# Redesigning an antibody interface against a DUF6457 protein

The target was a DUF6457 domain-containing protein from Actinomycetes: MRGDETEKMAAMNRWLDAVCAELEVDRSVMDANSAALLRLISDVAHGPSRPGAPLTAFLVGLAGASAPGPAAPAVGERIEKVSRLVESWPGAGAPA

The starting binder was an antibody Fv: VH: EVKLVESGEGLVKPGGSLKLSCAASGFTLEDSYSSWVRQTPEKRLDWVAYIGRSRNLTYYADTVKGRFTISRDNARNTLYLQMSSLKSEDTAMYYCTRDEGYYIDDEDSVWGTGTTVTVSS VL: DIVMTQSQKFMSTSVGDRVSVTCKASQNLDDDVAWYQQKSGQSPKVVIYSASSRYSGVPDRFTGSGSGTDFTLTISNVQSEDLAEYFCHQDFSQPYTFGGGTKLEIK

A model of the two together, with the target as the first chain:
């Protein structure tokens, strides 16, 4: 059985506060993107690759940090880009 | 209460068609990851087809590609499996399933009670 | 496709015994393996997920172990209600696949 979703979100946010403090990362990138990123890695895990899900999140962050301009929208745009890749990914049901 | 209820059982001849339905209650299919899984008379479990949160994200087992189509009607909260060009090896109990949640989602895996498809001459 | 092999088709045991059902994967799956129990006339139900985590309501006499390619479901102090067929299943990547099943018979 999985735990209470509300308590899990609160624990997650306390953890992310600590990680951001340790790494000196502005919390705003997570405030803007965490919901969309969690949805993306869920879609990756249920479709293309379960182990690929956390690694996809890492690559989105890496690409977003390398982009010119503010990190929060850059990460958001990469989330959407990878989401489209997931939707077009060839699977077991892809036409021959 | 979370439930999946299949319907559409039938006896069909080889080459025929049949459409299965799966009504979901207690949760929204559009927010979930759903599959059809079948169990052959020899009790082997075969995953058949998958649909993600987007109705465009679908996967099929090689043995059913081009013959079966999984789809979802979000307004009716109902999953479908359109089967065509049926073969005797498609004879099975067909289950509708919802995958368990990932990470922070609390949703458990859910299986329906199954519906029977028999393909014979 | 990832092949899940359960080399034991049948196992006989007695109430109170300890039994282990094994499953071998054709590639490394980390811990992305589940175990299903199916009693006669019922749909399958998951008892173990992520190789070793018990689903709610599953007795603690059921334990899952292993990672990578070799996975084991162990039932301690077997009870008569444990009569069932047991399947391993991988959710590492699509297409998801099942083992061939192991039917546990209780004398």
């Amino acid at each position: 059985m999985r735990g209470d979703e509300t308590e899990k979100m609160a624990a997650m946010n306390r953890w992310l506060d600590a990680v951001c403090a340790e790494l000196e990362v502005d919390r705003s990138v997570m405030d803007a993107n965490s919901a969309a990123l969690l949805r993306l890695i869920s879609d990756v895990a249920h479709g293309p690759s379960r182990p690929g899900a956390p690694l996809t999140a890492f690559l989105v962050g890496l690409a977003g940090a390398s982009a010119p301009g503010p990190a929060a929208p850059a990460v958001g745009e990469r989330i959407e880009k990878v989401s489209r890749l997931v939707e077009s990914w060839p699977g077991a049901g892809a036409p021959a | 209460e979370v439930k999946l209820v299949e319907s559409g059982e039938g006896l069909v001849k080889p080459g025929g068609s049949l459409k299965l339905s799966c009504a979901a209650s207690g949760f929204t299919l559009e927010d979930s990851y759903s599959s059809w899984v079948r169990q052959t008379p020899e009790k082997r479990l075969d995953w058949v087809a998958y649909i993600g949160r987007s109705r465009n994200l679908t996967y099929y087992a090689d043995t059913v590609k081009g013959r079966f189509t999984i789809s979802r009607d979000n307004a009716r909260n109902t999953l479908y499996l359109q089967m065509s060009s049926l073969k005797s090896e498609d004879t099975a109990m067909y289950y509708c399933t919802r995958d368990e949640g990932y990470y922070i989602d609390d949703e458990d895996s859910v299986w329906g009670t199954g519906t029977t498809v028999t393909v014979s001459s | 496709d990832i092949v899940m092999t359960q080399s034991q088709k049948f196992m006989s045991t007695s109430v109170g015994d300890r039994v282990s059902v094994t499953c071998k994967a054709s590639q490394n799956l980390d811990d992305d393996v589940a175990w299903y129990q199916q009693k006669s006339g019922q749909s399958p139900k998951v008892v173990i997920y992520s190789a070793s985590s018990r689903y709610s309501g599953v007795p603690d006499r059921f334990t899952g172990s292993g990672s990578g390619t070799d996975f084991t479901l162990t039932i301690s102090n077997v009870q008569s209600e444990d009569l069932a067929e047991y399947f391993c299943h991988q959710d590492f990547s699509q297409p998801y696949t099942f083992g061939g099943g192991t039917k546990l018979e209780i004398k």

Binder residues are marked HC (heavy chain) or LC (light chain), and unmarked residues belong to the target. Numbering is sequential along each chain. All structures and binding effects described here were computed and would have to be confirmed by experiment.

The site centered on the largely helical stretch from L38 to P54, which presented acidic D43, the imidazole ring of H46 and basic R50 among small and nonpolar residues. The starting binder also reached the N-terminal region around K8 and the C-terminal region from V86 onward.

## 1. HC Y103→K / LC F92→L / LC Y96→F

Carrying these replacements, the mutant was predicted to bind more weakly than the starting design. Originally, HC Y103 lay against I41, LC F92 covered P51, and LC Y96 hydrogen-bonded to the H46 backbone. Phenylalanine lacks the hydroxyl for that bond, a plausible cost, but the mutant could not be placed reliably on the target, so the cause remained uncertain.

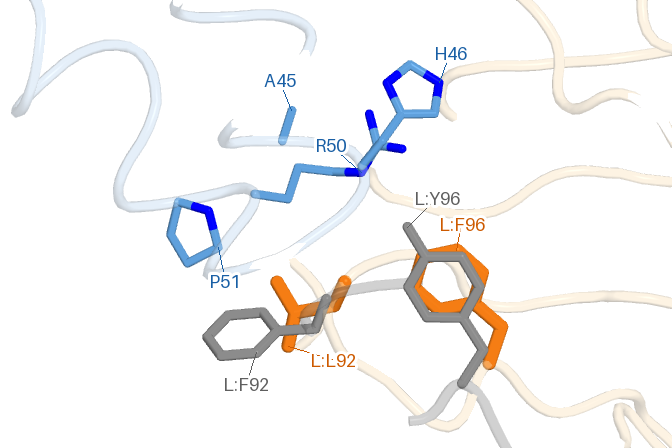
LC F92→L / LC Y96→F near H46, R50 and P51, with old side chains in gray, new ones in orange and target residues in blue. Only one of the repeated predictions is pictured each time, with dashes for its possible hydrogen bonds; some don't hold up in repeat predictions, and the text doesn't count them.

## 2. HC I104→R

This replacement seemed not to matter for predicted binding. The isoleucine had touched nonpolar M9 and L38, whereas the arginine lay against acidic E5, and neighboring HC D105 gained a salt bridge to K8. Polar gains may have offset hydrophobic losses. The starting design was retained.

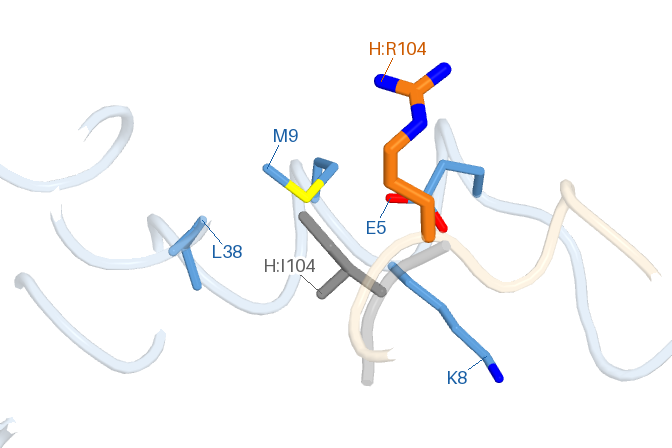
HC I104→R with target E5, K8, M9 and L38.

## 3. HC Y50→F / HC Y59→N

On evaluation, this mutant was expected to bind more weakly than the starting design. HC Y50 had hydrogen-bonded to the H46 backbone, and HC Y59 had spread across G47, G91 and A92. The replacements removed a hydroxyl from one position and a broad ring from the other. Without a dependable model of the complex, neither loss could be singled out.

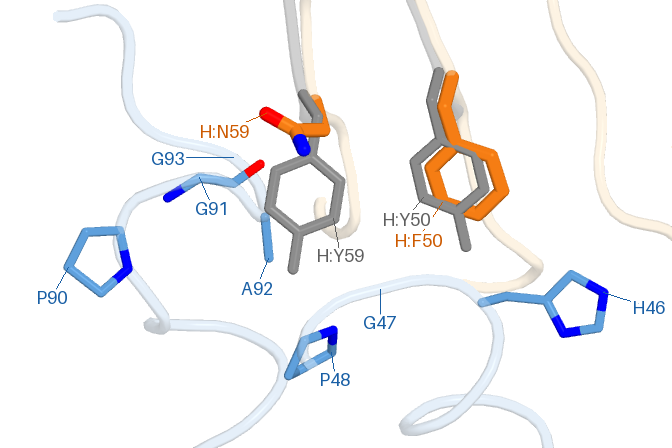
HC Y50→F / HC Y59→N with target H46, G47, G91 and A92.

## 4. LC D32→E / LC S56→R

The binder bearing this pair performed like the starting design in the predictions and was not kept. LC E32 lay against R50 as the aspartate had, preserving an acid beside a base. LC R56 reached R2, where serine had made no lasting contact, but an encounter between two positive side chains probably offered little.

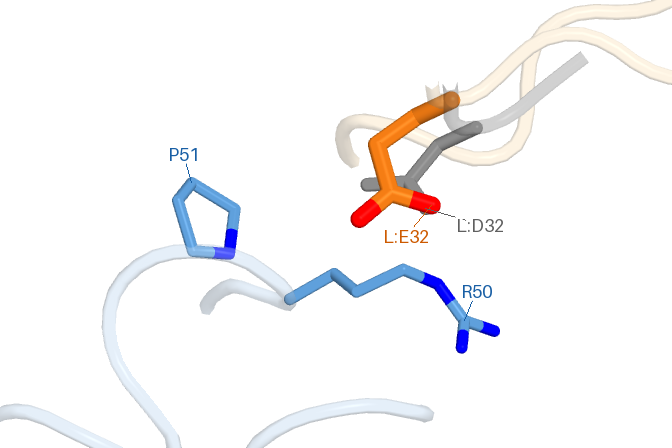
LC D32→E beside target R50 and P51.

## 5. LC Y96→R

With this single replacement, the antibody was predicted to be a stronger binder, and it became the best design so far. Arginine preserved the tyrosine's hydrogen bond to the H46 backbone. Elsewhere, HC Y50 gained contact with G47, while LC Q94 lost its packing there and HC L57 left V86. A flexible, charged donor may suit a backbone carbonyl better than a hydroxyl does, although the contacts alone did not explain the gain.

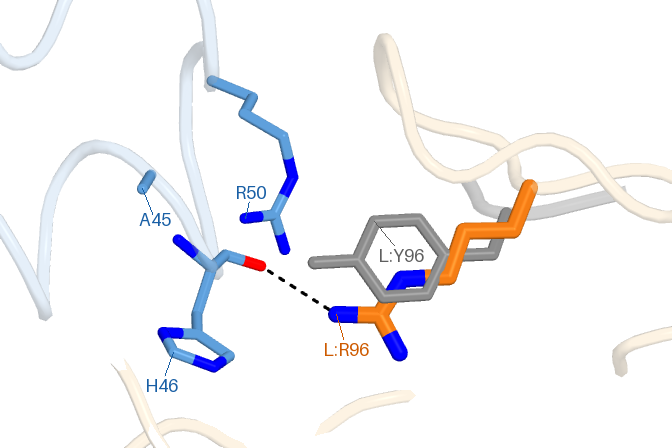
LC Y96→R with target A45, H46 and R50.

## 6. HC Y33→M / HC D106→E / LC F92→H

Together these replacements seemed to hurt predicted binding severely, and no trustworthy complex emerged. HC Y33 had hydrogen-bonded to S42 and D43 while resting against H46, HC D106 had formed a salt bridge with K8, and LC F92 had covered P51. Glutamate preserved the charge and histidine a ring, but methionine had neither the ring nor the hydroxyl of tyrosine. It was the likeliest culprit, though it was not tested alone.

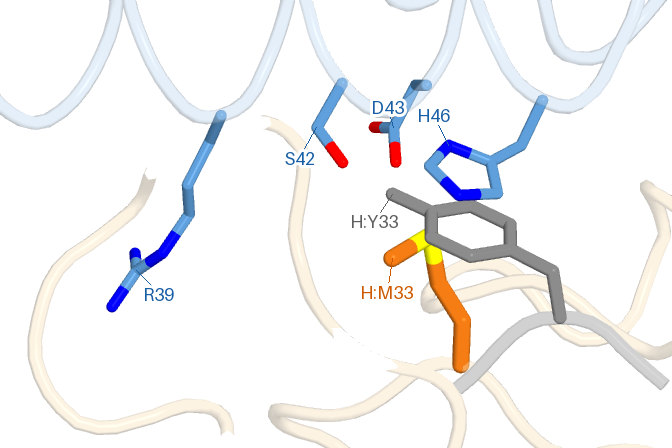
HC Y33→M with target R39, S42, D43 and H46.

## 7. HC D99→N / HC Y103→N

When evaluated, this mutant was predicted to bind far more weakly than the best design so far. HC D99 had lain against H46, and HC Y103 against I41. The asparagines removed a negative charge beside the histidine and an aromatic surface beside the isoleucine. Either could have mattered, but the modeled complex was too uncertain to reveal new contacts.

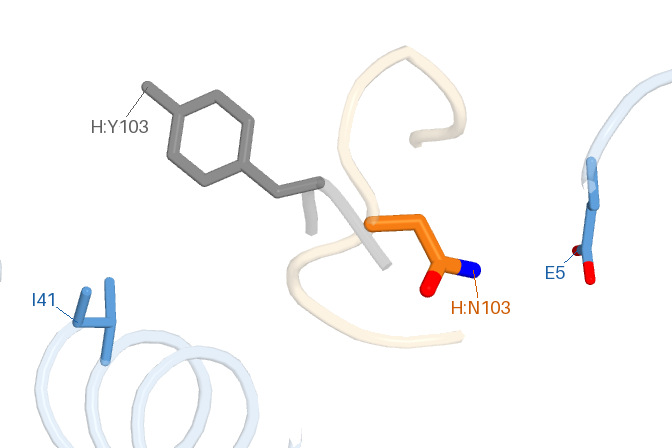
HC Y103→N with target E5 and I41.

## 8. HC D99→E / HC E100→M / LC D32→S

The binder bearing these replacements outperformed the best design so far in predicted binding, and all three were carried forward. HC E99 hydrogen-bonded to H46, which the shorter aspartate had only touched. HC M100 lost the backbone hydrogen bond that the glutamate had made to H46, and LC S32 merely grazed R50 and P51.

The surroundings also adjusted. HC T58 bonded to the G93 backbone, HC L57 returned to V86, HC Y102 traded I41 for R50, and HC Y103 now lay across I41, A45, R50, A53 and P54. The longer acid's reach was an attractive explanation for the gain, but its contribution could not be separated from the others.

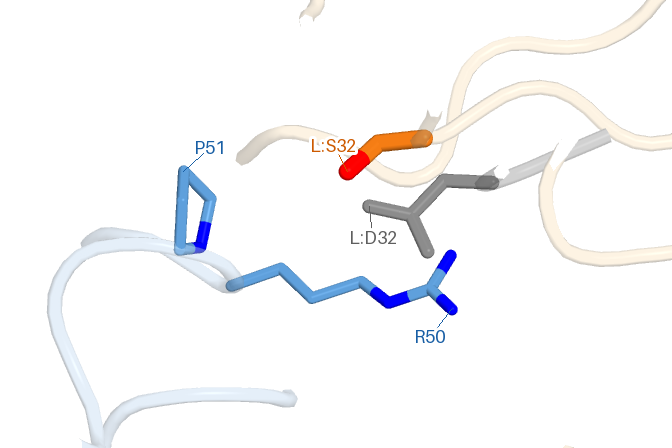
LC D32→S beside target R50 and P51.

## 9. HC T58→I / HC I104→P / LC S32→D

Carrying this set, the mutant was expected to be a weaker binder than the best design so far. HC I58 lost threonine's side-chain hydrogen bond to G93, and its backbone bond moved to A92. HC P104 gave up packing against L38 and S42 for a backbone bond to K8, while LC D32 formed a salt bridge with R50.

That bridge did not rescue the mutant. Proline may have distorted the CDR-H3 loop, since HC Y103 lost both its A45 contact and its bond to the R50 backbone.

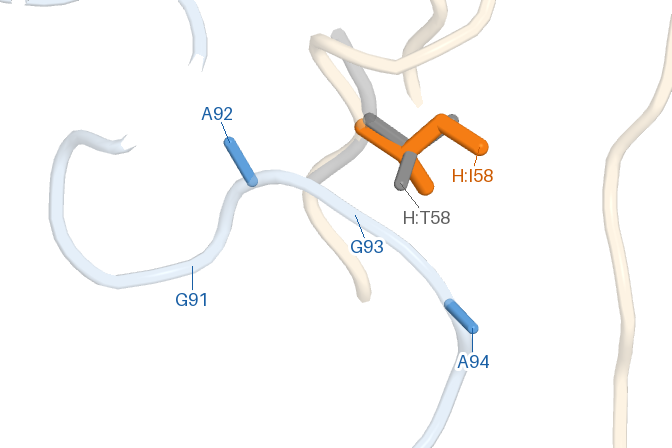
HC T58→I alongside target G91, A92, G93 and A94.

## 10. HC Y103→L

This replacement appeared to leave predicted binding about the same and was not adopted. The tyrosine had covered the patch around I41, A45 and A53 and bonded to the R50 backbone, whereas leucine only brushed R2, K8 and I41. Neighboring HC Y102, however, picked up I41, S42 and A53. One ring apparently stood in for the other, which could explain why the loss cost so little.

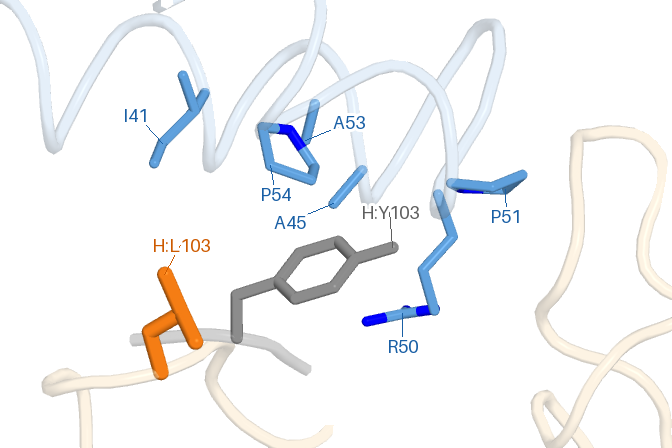
HC Y103→L with target I41, A45, R50, A53 and P54.

## 11. HC Y59→L / HC E107→F / LC S50→A

By the computed evaluation, this mutant bound about as strongly as the best design so far, which was retained. HC L59 touched G47 instead of G91 and A92, HC F107 made a faint new contact with R2, and LC A50 lost serine's hydrogen bond to R50. The binder shifted on the target, bringing HC Y33 into a hydrogen bond with R39 and HC S54 against E87. These gains may have balanced the losses.

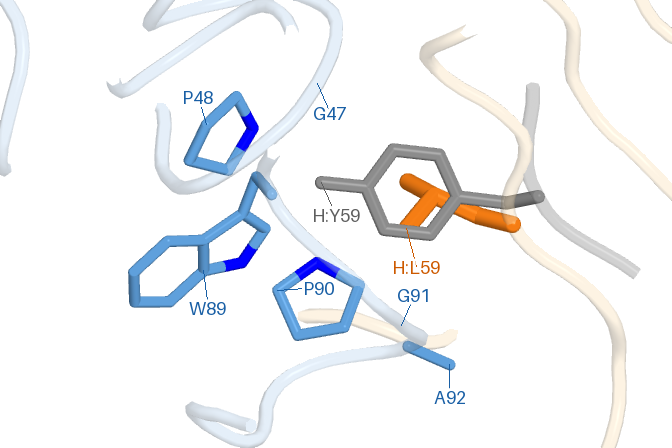
HC Y59→L with target G47, W89, G91 and A92.

## 12. HC Y33→I / HC Y103→P

The binder bearing this pair underperformed the best design so far in the predictions. HC I33 scarcely reached S42 and H46, and the tyrosine's hydrogen bonds to S42 and D43 disappeared. HC P103 settled against L38, I41 and S42, away from R50 and A53. The whole binder moved, losing the salt bridge from HC R53 to D43 and the bond from HC E99 to H46. Disruption of this polar network probably contributed to the decline.

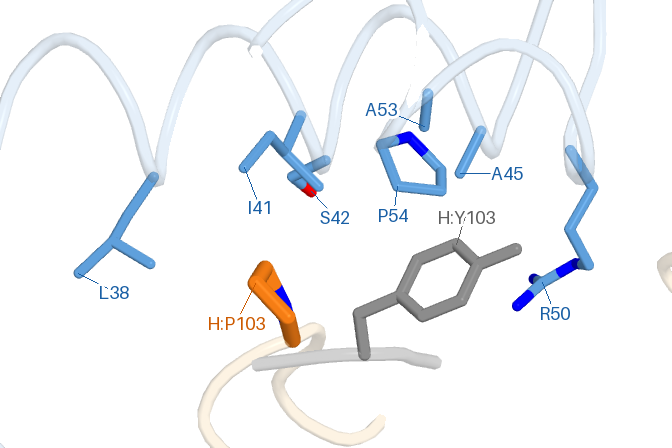
HC Y103→P with target L38, I41, S42, R50 and A53.

## 13. HC Y59→F / HC E99→T / HC Y103→V

With these replacements, the antibody was predicted to be a much weaker binder than the best design so far. HC F59 kept the contacts with G91 and A92 and added G47. HC T99 touched H46 without hydrogen-bonding to it, and HC V103 only skimmed L38 and I41.

As in mutant 7, a large decline accompanied the joint loss of the acid at HC 99 and the ring at HC 103. Because leucine had been tolerated at HC 103, suspicion fell more on the missing acid, although no mutant isolated it.

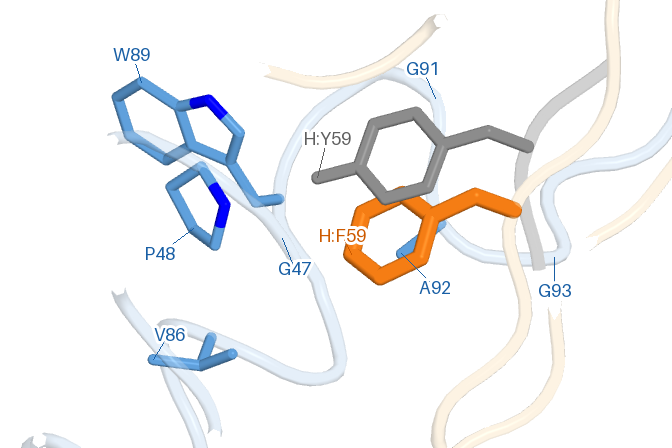
HC Y59→F with target G47, W89, G91 and A92.

## 14. HC L57→N / LC D30→L

This pair seemed to help predicted binding, and the mutant became the best design so far. LC D30 had made no consistent contact, but leucine rested against the nonpolar ring of P51. HC N57 loosened the former contact with V86 and grazed E87. Nearby, HC S54 met E87 and HC Y59 met P90, while HC T58 lost its bonds to G93 and HC Y50 its bond to H46. Better burial of P51 was a plausible benefit, but either replacement could have been responsible.

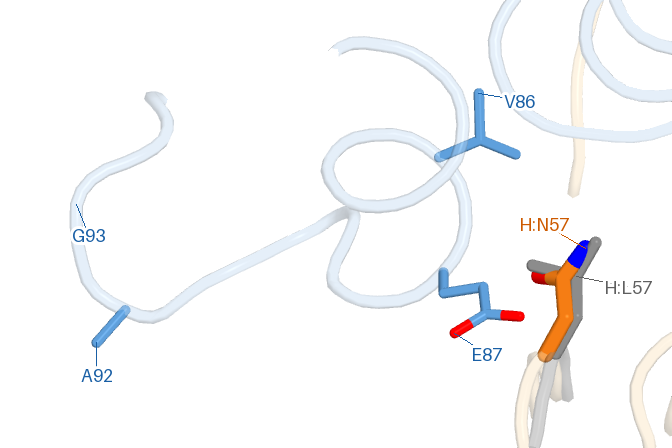
HC L57→N with target V86, E87, A92 and G93.

## 15. LC F92→W

On evaluation, this mutant was expected to bind about as strongly as the best design so far, and it was not kept. Tryptophan reproduced phenylalanine's backbone hydrogen bond with R50 and its packing against P51, while LC L30 lost contact with that proline. The larger ring may simply have competed with the leucine for the same small surface.

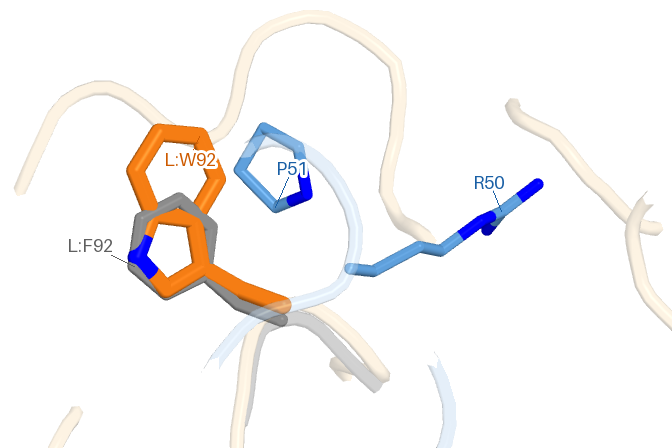
LC F92→W beside target R50 and P51.

## The final design and the target's preferences

The best design overall was mutant 14, which combined HC L57→N / HC D99→E / HC E100→M with LC D30→L / LC D32→S / LC Y96→R. Its predicted binding was far better than that of the starting design, and its interface was modeled with moderate confidence.

Its sequence was: VH: EVKLVESGEGLVKPGGSLKLSCAASGFTLEDSYSSWVRQTPEKRLDWVAYIGRSRNNTYYADTVKGRFTISRDNARNTLYLQMSSLKSEDTAMYYCTREMGYYIDDEDSVWGTGTTVTVSS VL: DIVMTQSQKFMSTSVGDRVSVTCKASQNLLDSVAWYQQKSGQSPKVVIYSASSRYSGVPDRFTGSGSGTDFTLTISNVQSEDLAEYFCHQDFSQPRTFGGGTKLEIK

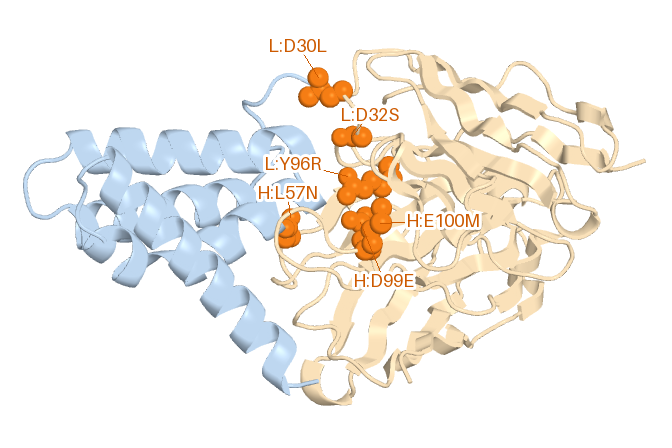
The final complex, with the target in pale blue, the binder in pale orange and side chains that differ from the start as orange spheres.

The predictions favored a polar core around H46: glutamate at HC 99 to reach the histidine, arginine at LC 96 to bond to its backbone, and tyrosine at HC 33 to engage S42 and D43. Salt bridges from HC R53 to D43, HC D106 to K8 and LC D91 to R50 surrounded this core, although their individual value was not tested.

Around the core, the favored design covered nonpolar surfaces with bulky side chains. HC Y102 and HC Y103 lay over the patch around A45, HC I104 met L38, and LC L30 and LC F92 shared P51. There was some latitude here, since leucine at HC 103, arginine at HC 104 and tryptophan at LC 92 were each tolerated without benefit.

The predictions argued against neutral residues at HC 99, nonaromatic residues at HC 33 and prolines at HC 103 or HC 104, with the caution that each was tried only alongside other replacements.